# Mutations in an antibody Fv directed at an ArsR family regulator

A loop phenylalanine marks the site on this target, an ArsR family transcriptional regulator: side chains from both chains of the binding Fv gather around its ring.

Target sequence: MSASEPLRQETNERGTWDDVRDLPPSAKLVAKVLEYNDTMTQQQLADETLLPSRTVRYALNRLDEENVIDSRFSFSDARKRLYSLDIQS

Starting design: VH: QVQLVQSGAEVKKPGASVKVSCKASGYTSTWADYHWVRQAPGQGLEWMGRIRYETGKTKYAPRLQDRVTMTRDTSTSTVYMELSSLRSEDTAVYYCARLEIGEKGKLVYWGQGTTVTVSS VL: DVVMTQSPLSLPVTLGQPASISCKSSQSVYSKRFGNFLNWFQQRPGQSPRRLIYEASKRASGVPDRFSGSGSGTDFTLKISRVEAEDVGVYYCMQDHHTPPTFGQGTRLEIK

A model of the two together, with the target as the first chain:
Amino acid sequence: MSASEPLRQETNERGTWDDVRDLPPSAKLVAKVLEYNDTMTQQQLADETLLPSRTVRYALNRLDEENVIDSRFSFSDARKRLYSLDIQS
Amino acid sequence: QVQLVQSGAEVKKPGASVKVSCKASGYTSTWADYHWVRQAPGQGLEWMGRIRYETGKTKYAPRLQDRVTMTRDTSTSTVYMELSSLRSEDTAVYYCARLEIGEKGKLVYWGQGTTVTVSS
Amino acid sequence: DVVMTQSPLSLPVTLGQPASISCKSSQSVYSKRFGNFLNWFQQRPGQSPRRLIYEASKRASGVPDRFSGSGSGTDFTLKISRVEAEDVGVYYCMQDHHTPPTFGQGTRLEIK
């Protein structure tokens, strides 16, 4: 049988706070820290959340799957990957 | 050292589509963002969008998002930009640029550019 | 979109003399955590762009120390202390703090 409907990660549609609601507490914490602090690196998120680095990576992956964050290298700061919220209000 | 080689020049009629490729050679990791930037004759640079190479996830300039599609093929270390419903204003040189984590001088690599001419 | 305004748009300079290019943004490109998301690019005739300056004032690898950048927030300057023949080309400022990233109109530097 053919494939099912496209998954959210296959579209360019931004996620919402409702998409964060059912995620683990670590992902909610990371999302809120990004909301308050704007753009951050993974290490800065670990420092601010007091979570282990692997837990921050997991949280970022979960948020990315829901299309609620943006991950990029910046022309202005190309030393580390930058994370920011990319969420519908 | 990474080198980016883009596909050759294209001449198109209004309403057609164009697909430009950007192939990376040398040491290439999946940990990169590719940007597409275009430059109309005698004009400045315009950011079109980017693709995260490891996931294929994209972000497009709002002005172009209805007409631009970026994809990648990890088996050939190649990214693609397709622009549809071409207009004369789309006549430009199209550049790909690869950004990856690194120290001095290894942060940004540019392709040689691809000239796309849209003539009626 | 953040508008980046460069001046002058045309800059004829005598070899060996200084050159200065202004770039103003319609919104601040300053981040408390990362400083200014402001880049300067050089495009020599017939070539792809090349990054000169990142974070407003840091030289990219391989860029001669006669190039310097300064400024913060909305006002930025690129200076060339002693212009050389190889410096001919178009210079662009570019911000990537706000989406989409945007470029200035370019400043054409020519030797008179």

That residue is F75. It lies between F73, which faces the heavy chain, and S76, which hydrogen-bonds to the light chain. Binder residues carry the prefix H: (heavy) or L: (light), target residues carry none, and numbering is sequential along each chain. All structures and outcomes here are computed predictions, plausible but untested by experiment. Each variant is made from and compared with the current lead, initially the starting design.

## H:R52L and L:Y54L

H:R52 in CDR-H2 forms a salt bridge with D64, hydrogen-bonds to S71 and rests against the like-charged R81. Framework residue L:Y54 touches S76. Incorporating both mutations is predicted to leave affinity about the same, so neither is kept. H:L52 meets F73, L:L54 still touches S76, and L:H97 gains a hydrogen bond to D38. New contacts and reduced repulsion may offset the lost polar bonds.

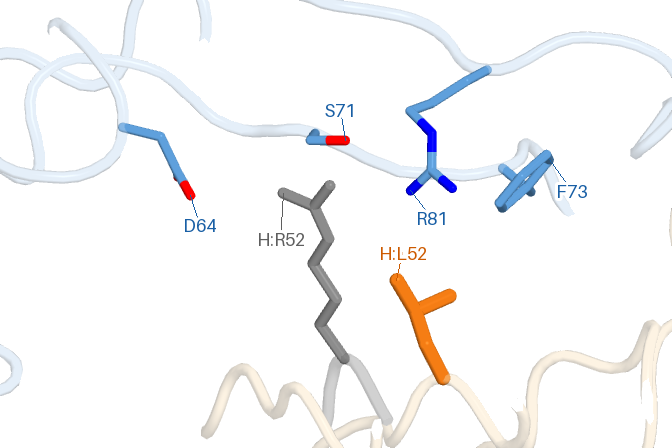
H:R52L, with the old side chain gray, the new one orange, and target residues D64, S71, F73 and R81 blue. Only one of the repeated predictions is pictured each time, with dashes for its possible hydrogen bonds; the text counts only contacts that most of the models share.

## L:F37Y

L:F37 in CDR-L1 lies against S74, S76 and L82. The L:F37Y variant is predicted to bind far less tightly than the current lead and is set aside. It cannot be placed reliably on the target. Possibly the added hydroxyl finds neither room nor a hydrogen-bond partner.

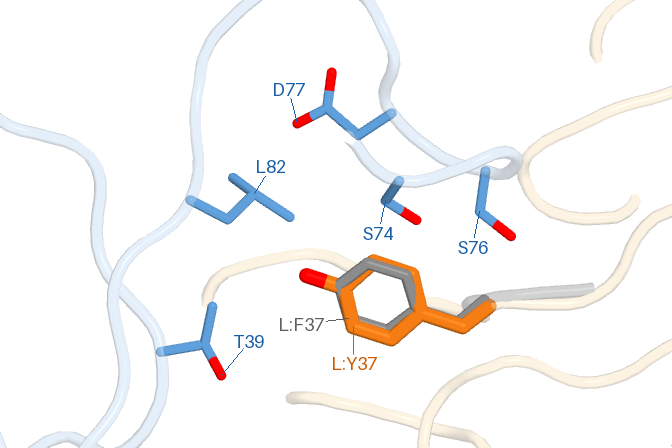
L:F37Y laid onto the earlier design's pose, with T39, S74, S76, D77 and L82.

## L:D96T

L:D96 in CDR-L3 hydrogen-bonds to S74, S76 and the backbone of F75 and S76. The expected result of L:D96T is a loss of affinity, so aspartate stays. The variant's binding geometry is uncertain, but a neutral, branched threonine probably cannot reproduce the carboxylate's network along this loop.

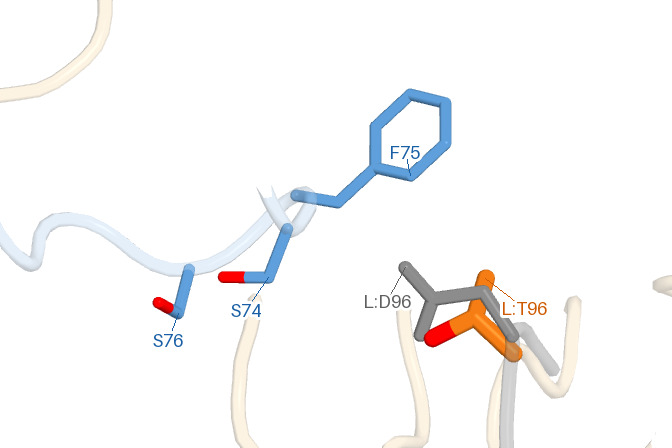
L:D96T beside S74, F75 and S76.

## L:L38S

L:L38 in CDR-L1 only grazes S76. Relative to the current lead, predicted binding deteriorates sharply with L:L38S, which is dropped. No dependable pose emerges, and so slight a contact does not explain the loss. The leucine may instead support the loop carrying its neighbours L:F37 and L:N39.

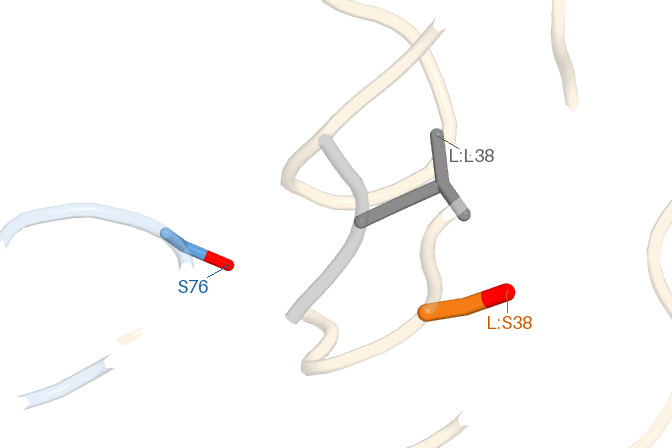
L:L38S near S76.

## L:R33D

L:R33 in CDR-L1 hydrogen-bonds to N37, touches M40 and forms a salt bridge with E48. With L:R33D, modelled binding holds roughly steady, and the current lead stands. The pose shifts: the aspartate hydrogen-bonds to T41 and touches Q43, while L:F34 trades T39 and M40 for K80. This rearrangement may absorb the charge reversal.

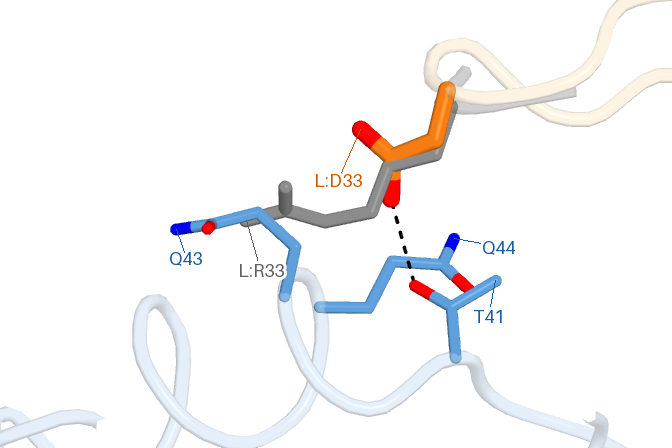
L:R33D with T41, Q43 and Q44, the old binder laid onto the new pose.

## H:A32N and H:L99F

H:A32 in CDR-H1 brushes F73 and R81, while H:L99 in CDR-H3 lies across F73, S74 and F75. The binder bearing both mutations is predicted to hold the target less well and is not retained. H:N32 makes no lasting contact, H:F99 reaches only F75, and L:N39 loses a hydrogen bond to S76. The larger ring may fit poorly, although either mutation could be responsible.

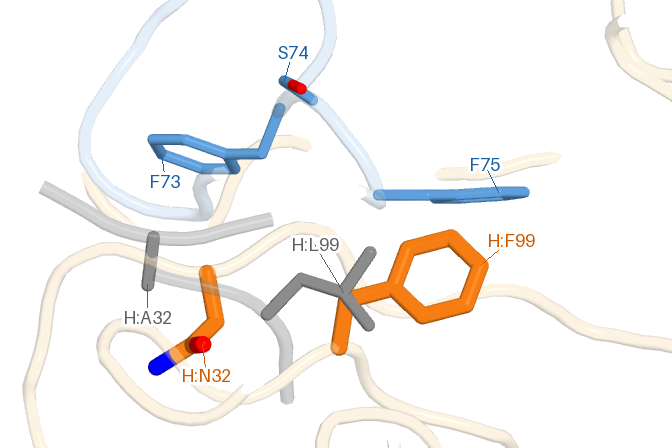
H:L99F and H:A32N with F73, S74 and F75.

## L:F34Y

L:F34 in CDR-L1 nestles against T39, M40, T41 and L82. Incorporating L:F34Y is predicted to reduce affinity greatly, so phenylalanine remains. The new contacts cannot be assigned with confidence. One possibility is that this patch cannot accommodate a polar group at the ring's tip.

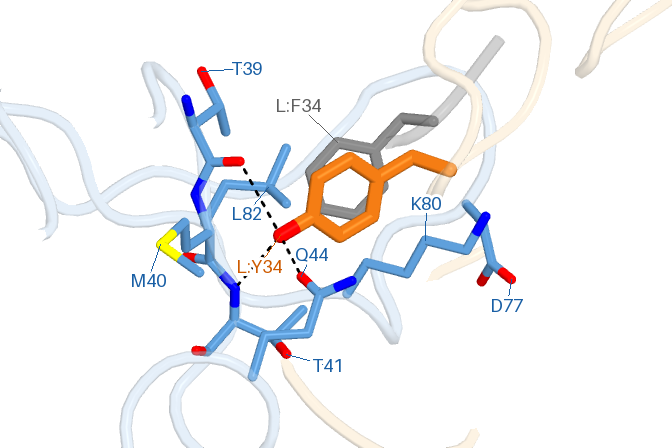
L:F34Y among T39, M40, T41, Q44, D77, K80 and L82.

## L:L38Q

Glutamine replaces L:L38, whose contact with S76 is marginal. The resulting complex is computed to be less tight than that of the current lead, and the mutation is dropped. L:Q38 has no persistent target contact, and neighbouring L:N39 loses a hydrogen bond to S76. As with serine, a polar replacement may unsettle CDR-L1.

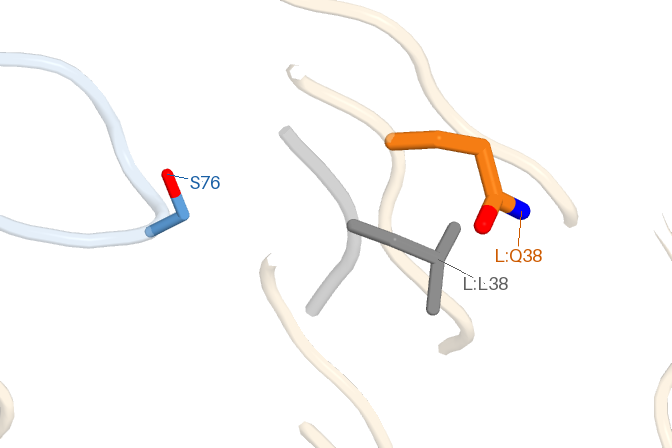
L:L38Q near S76.

## H:W31K and H:L99V

H:W31 in CDR-H1 skims F73 and R81, and H:L99 spans F73 to F75. The expected effect of this pair is a loss of affinity, so neither is kept. H:K31 does not settle against the target, and H:V99 touches only F75. Valine may be too short, or lysine may be repelled by R81; the variant does not separate these effects.

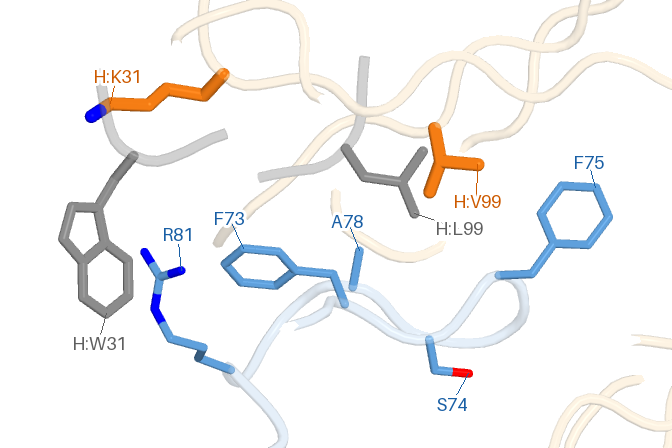
H:L99V and H:W31K with F73, S74, F75, A78 and R81.

## H:K106I

H:K106 in CDR-H3 has no stable contact with the target. Relative to the current lead, predicted binding improves with H:K106I, which is carried forward. The isoleucine rests on F73, while L:D96 gains packing against F75 and the L:E55 backbone hydrogen-bonds to S76. A nonpolar side chain probably covers the F73 ring better than a flexible, charged one.

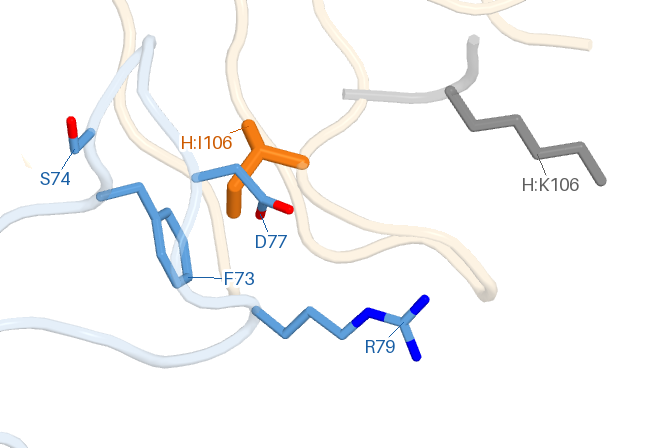
H:K106I with F73, S74, D77 and R79, the old binder laid onto the new pose.

## H:S29Y and H:W31D

In CDR-H1, H:S29 makes no consistent target contact, and H:W31 lightly touches F73 and R81. With both mutations, modelled binding improves, and this variant becomes the current lead. H:D31 contacts F73 and forms a salt bridge with R81, although the bridges from H:E54 to R81 and H:R52 to D64 are lost. H:Y29 remains unengaged. The new charge pairing is a plausible cause, but neither mutation is tested alone.

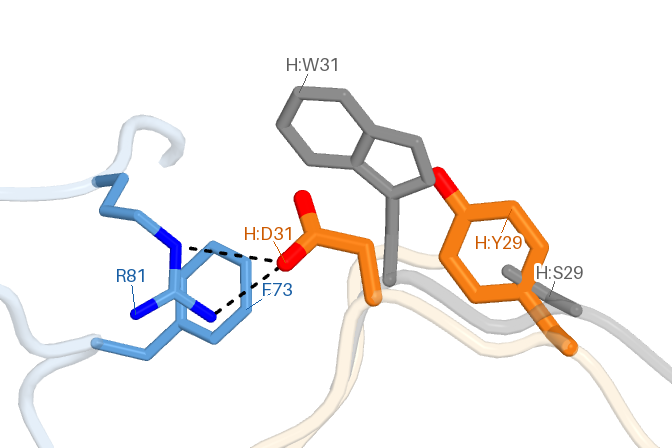
H:W31D and H:S29Y with F73 and R81.

## L:R33K

In the current lead, L:R33 hydrogen-bonds to the side chain and backbone of N37 and lies along N37 and M40. The binder bearing L:R33K is predicted to hold the target about equally well, and arginine stays. Lysine keeps the packing without the hydrogen bonds, suggesting that those bonds contribute little.

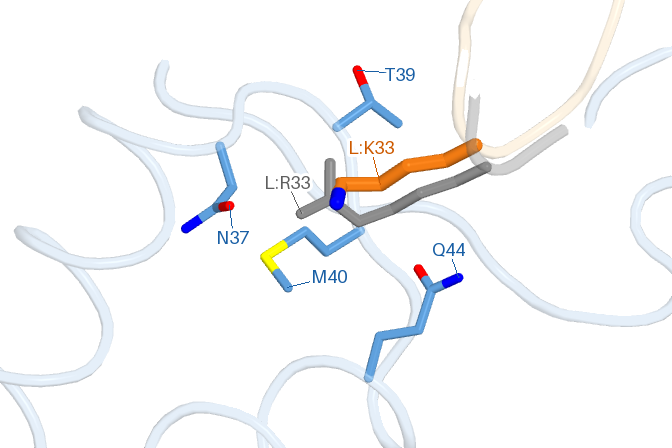
L:R33K beside N37, T39, M40 and Q44.

## L:F34S

L:F34 now covers T39, M40, T41, Q44 and L82. Incorporating L:F34S is expected to reduce affinity, so it is not adopted. Serine only just reaches Q44 and L82. The lost aromatic packing probably outweighs the salt bridge that L:R33 regains with E48.

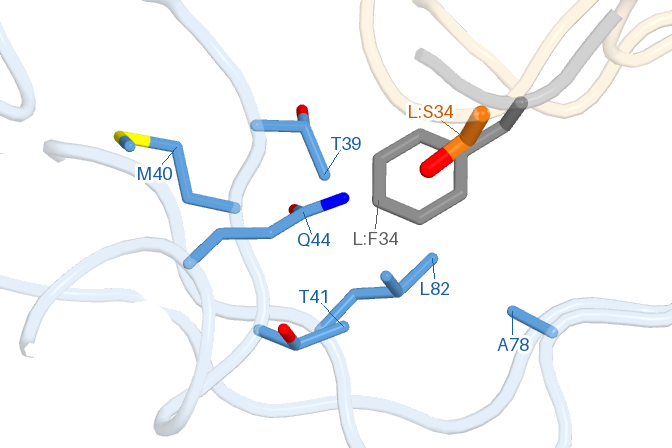
L:F34S with T39, M40, T41, Q44, A78 and L82.

## H:K57R

H:K57 in CDR-H2 forms a salt bridge with D64 and hydrogen-bonds to the D64 backbone and to N67. The H:K57R complex is computed to be about as tight as that of the current lead, which is retained. Arginine keeps the bridge and exchanges those hydrogen bonds for one to Q9. The shared positive charge may be what matters.

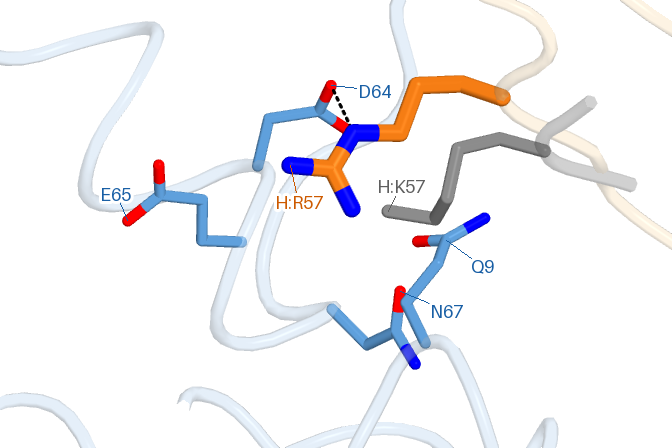
H:K57R with Q9, D64, E65 and N67.

## L:R33Q and L:F34D

L:R33 engages N37 and M40, while L:F34 covers T39 to T41, Q44 and L82. The prediction for this pair is a loss of affinity, and both are dropped. L:Q33 touches Q44, and L:D34 makes only glancing contact with T39, Q44 and L82. Given the single mutations at these positions, removal of the ring is the likelier cause.

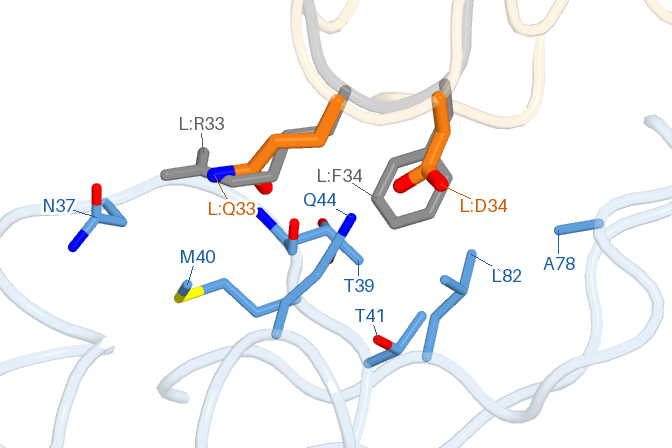
L:F34D and L:R33Q with N37, T39, M40, T41, Q44 and L82.

## H:I101E

H:I101 in CDR-H3 sits against F73. Relative to the current lead, predicted binding improves with H:I101E, and the mutation is kept. Glutamate preserves the F73 contact and adds packing and a salt bridge with K80, while L:N39 gains packing against S76. Its methylene groups probably stand in for isoleucine as its carboxylate reaches the positive charge.

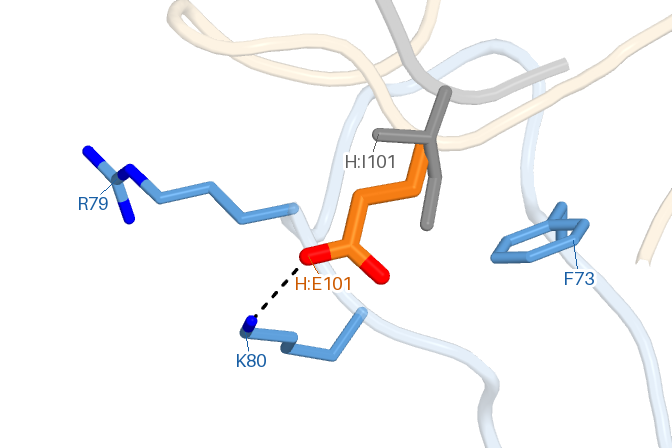
H:I101E with F73, R79 and K80.

## The design with H:S29Y, H:W31D, H:I101E and H:K106I

The best design overall combines these heavy-chain mutations with the unchanged light chain. It is predicted to bind far better than the starting design, and its interface is modelled with confidence.

Final design: VH: QVQLVQSGAEVKKPGASVKVSCKASGYTYTDADYHWVRQAPGQGLEWMGRIRYETGKTKYAPRLQDRVTMTRDTSTSTVYMELSSLRSEDTAVYYCARLEEGEKGILVYWGQGTTVTVSS VL: DVVMTQSPLSLPVTLGQPASISCKSSQSVYSKRFGNFLNWFQQRPGQSPRRLIYEASKRASGVPDRFSGSGSGTDFTLKISRVEAEDVGVYYCMQDHHTPPTFGQGTRLEIK

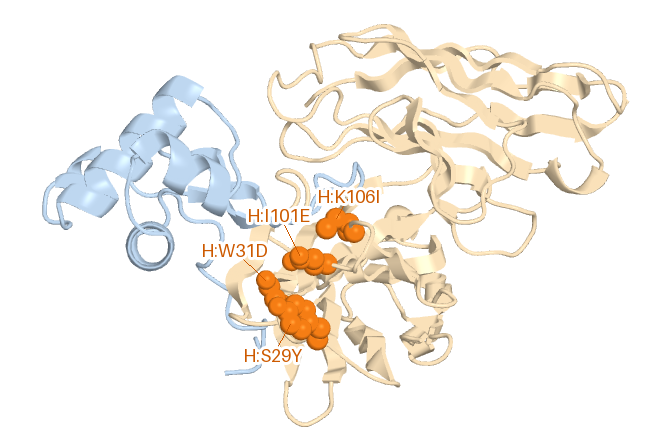
The whole final complex, with the target pale blue, the binder pale orange and the side chains that differ from the start as orange spheres.

## What the target wants from a binder

The predictions favor a close fit around the loop from F73 to S76. H:H35, H:L99, H:V108, L:F41 and L:M94 enclose F75, while L:D96 and L:N39 supply hydrogen bonds to the loop. Phenylalanine is preferred at L:34 and L:37, leucine at L:38, and a nonpolar isoleucine at H:106 beside F73.

Around this core, they favor complementary charge: glutamate at H:101 for K80, aspartates at H:31 and H:33 for R81, and lysine or arginine at H:57 for D64. L:33 tolerates either charge.

They disfavor a hydroxyl on L:F34 or L:F37, a small polar residue at L:34, polar replacements for L:L38, and threonine in place of L:D96. Leucine also appears the safest choice at H:99, although its larger and smaller replacements are seen only alongside other mutations.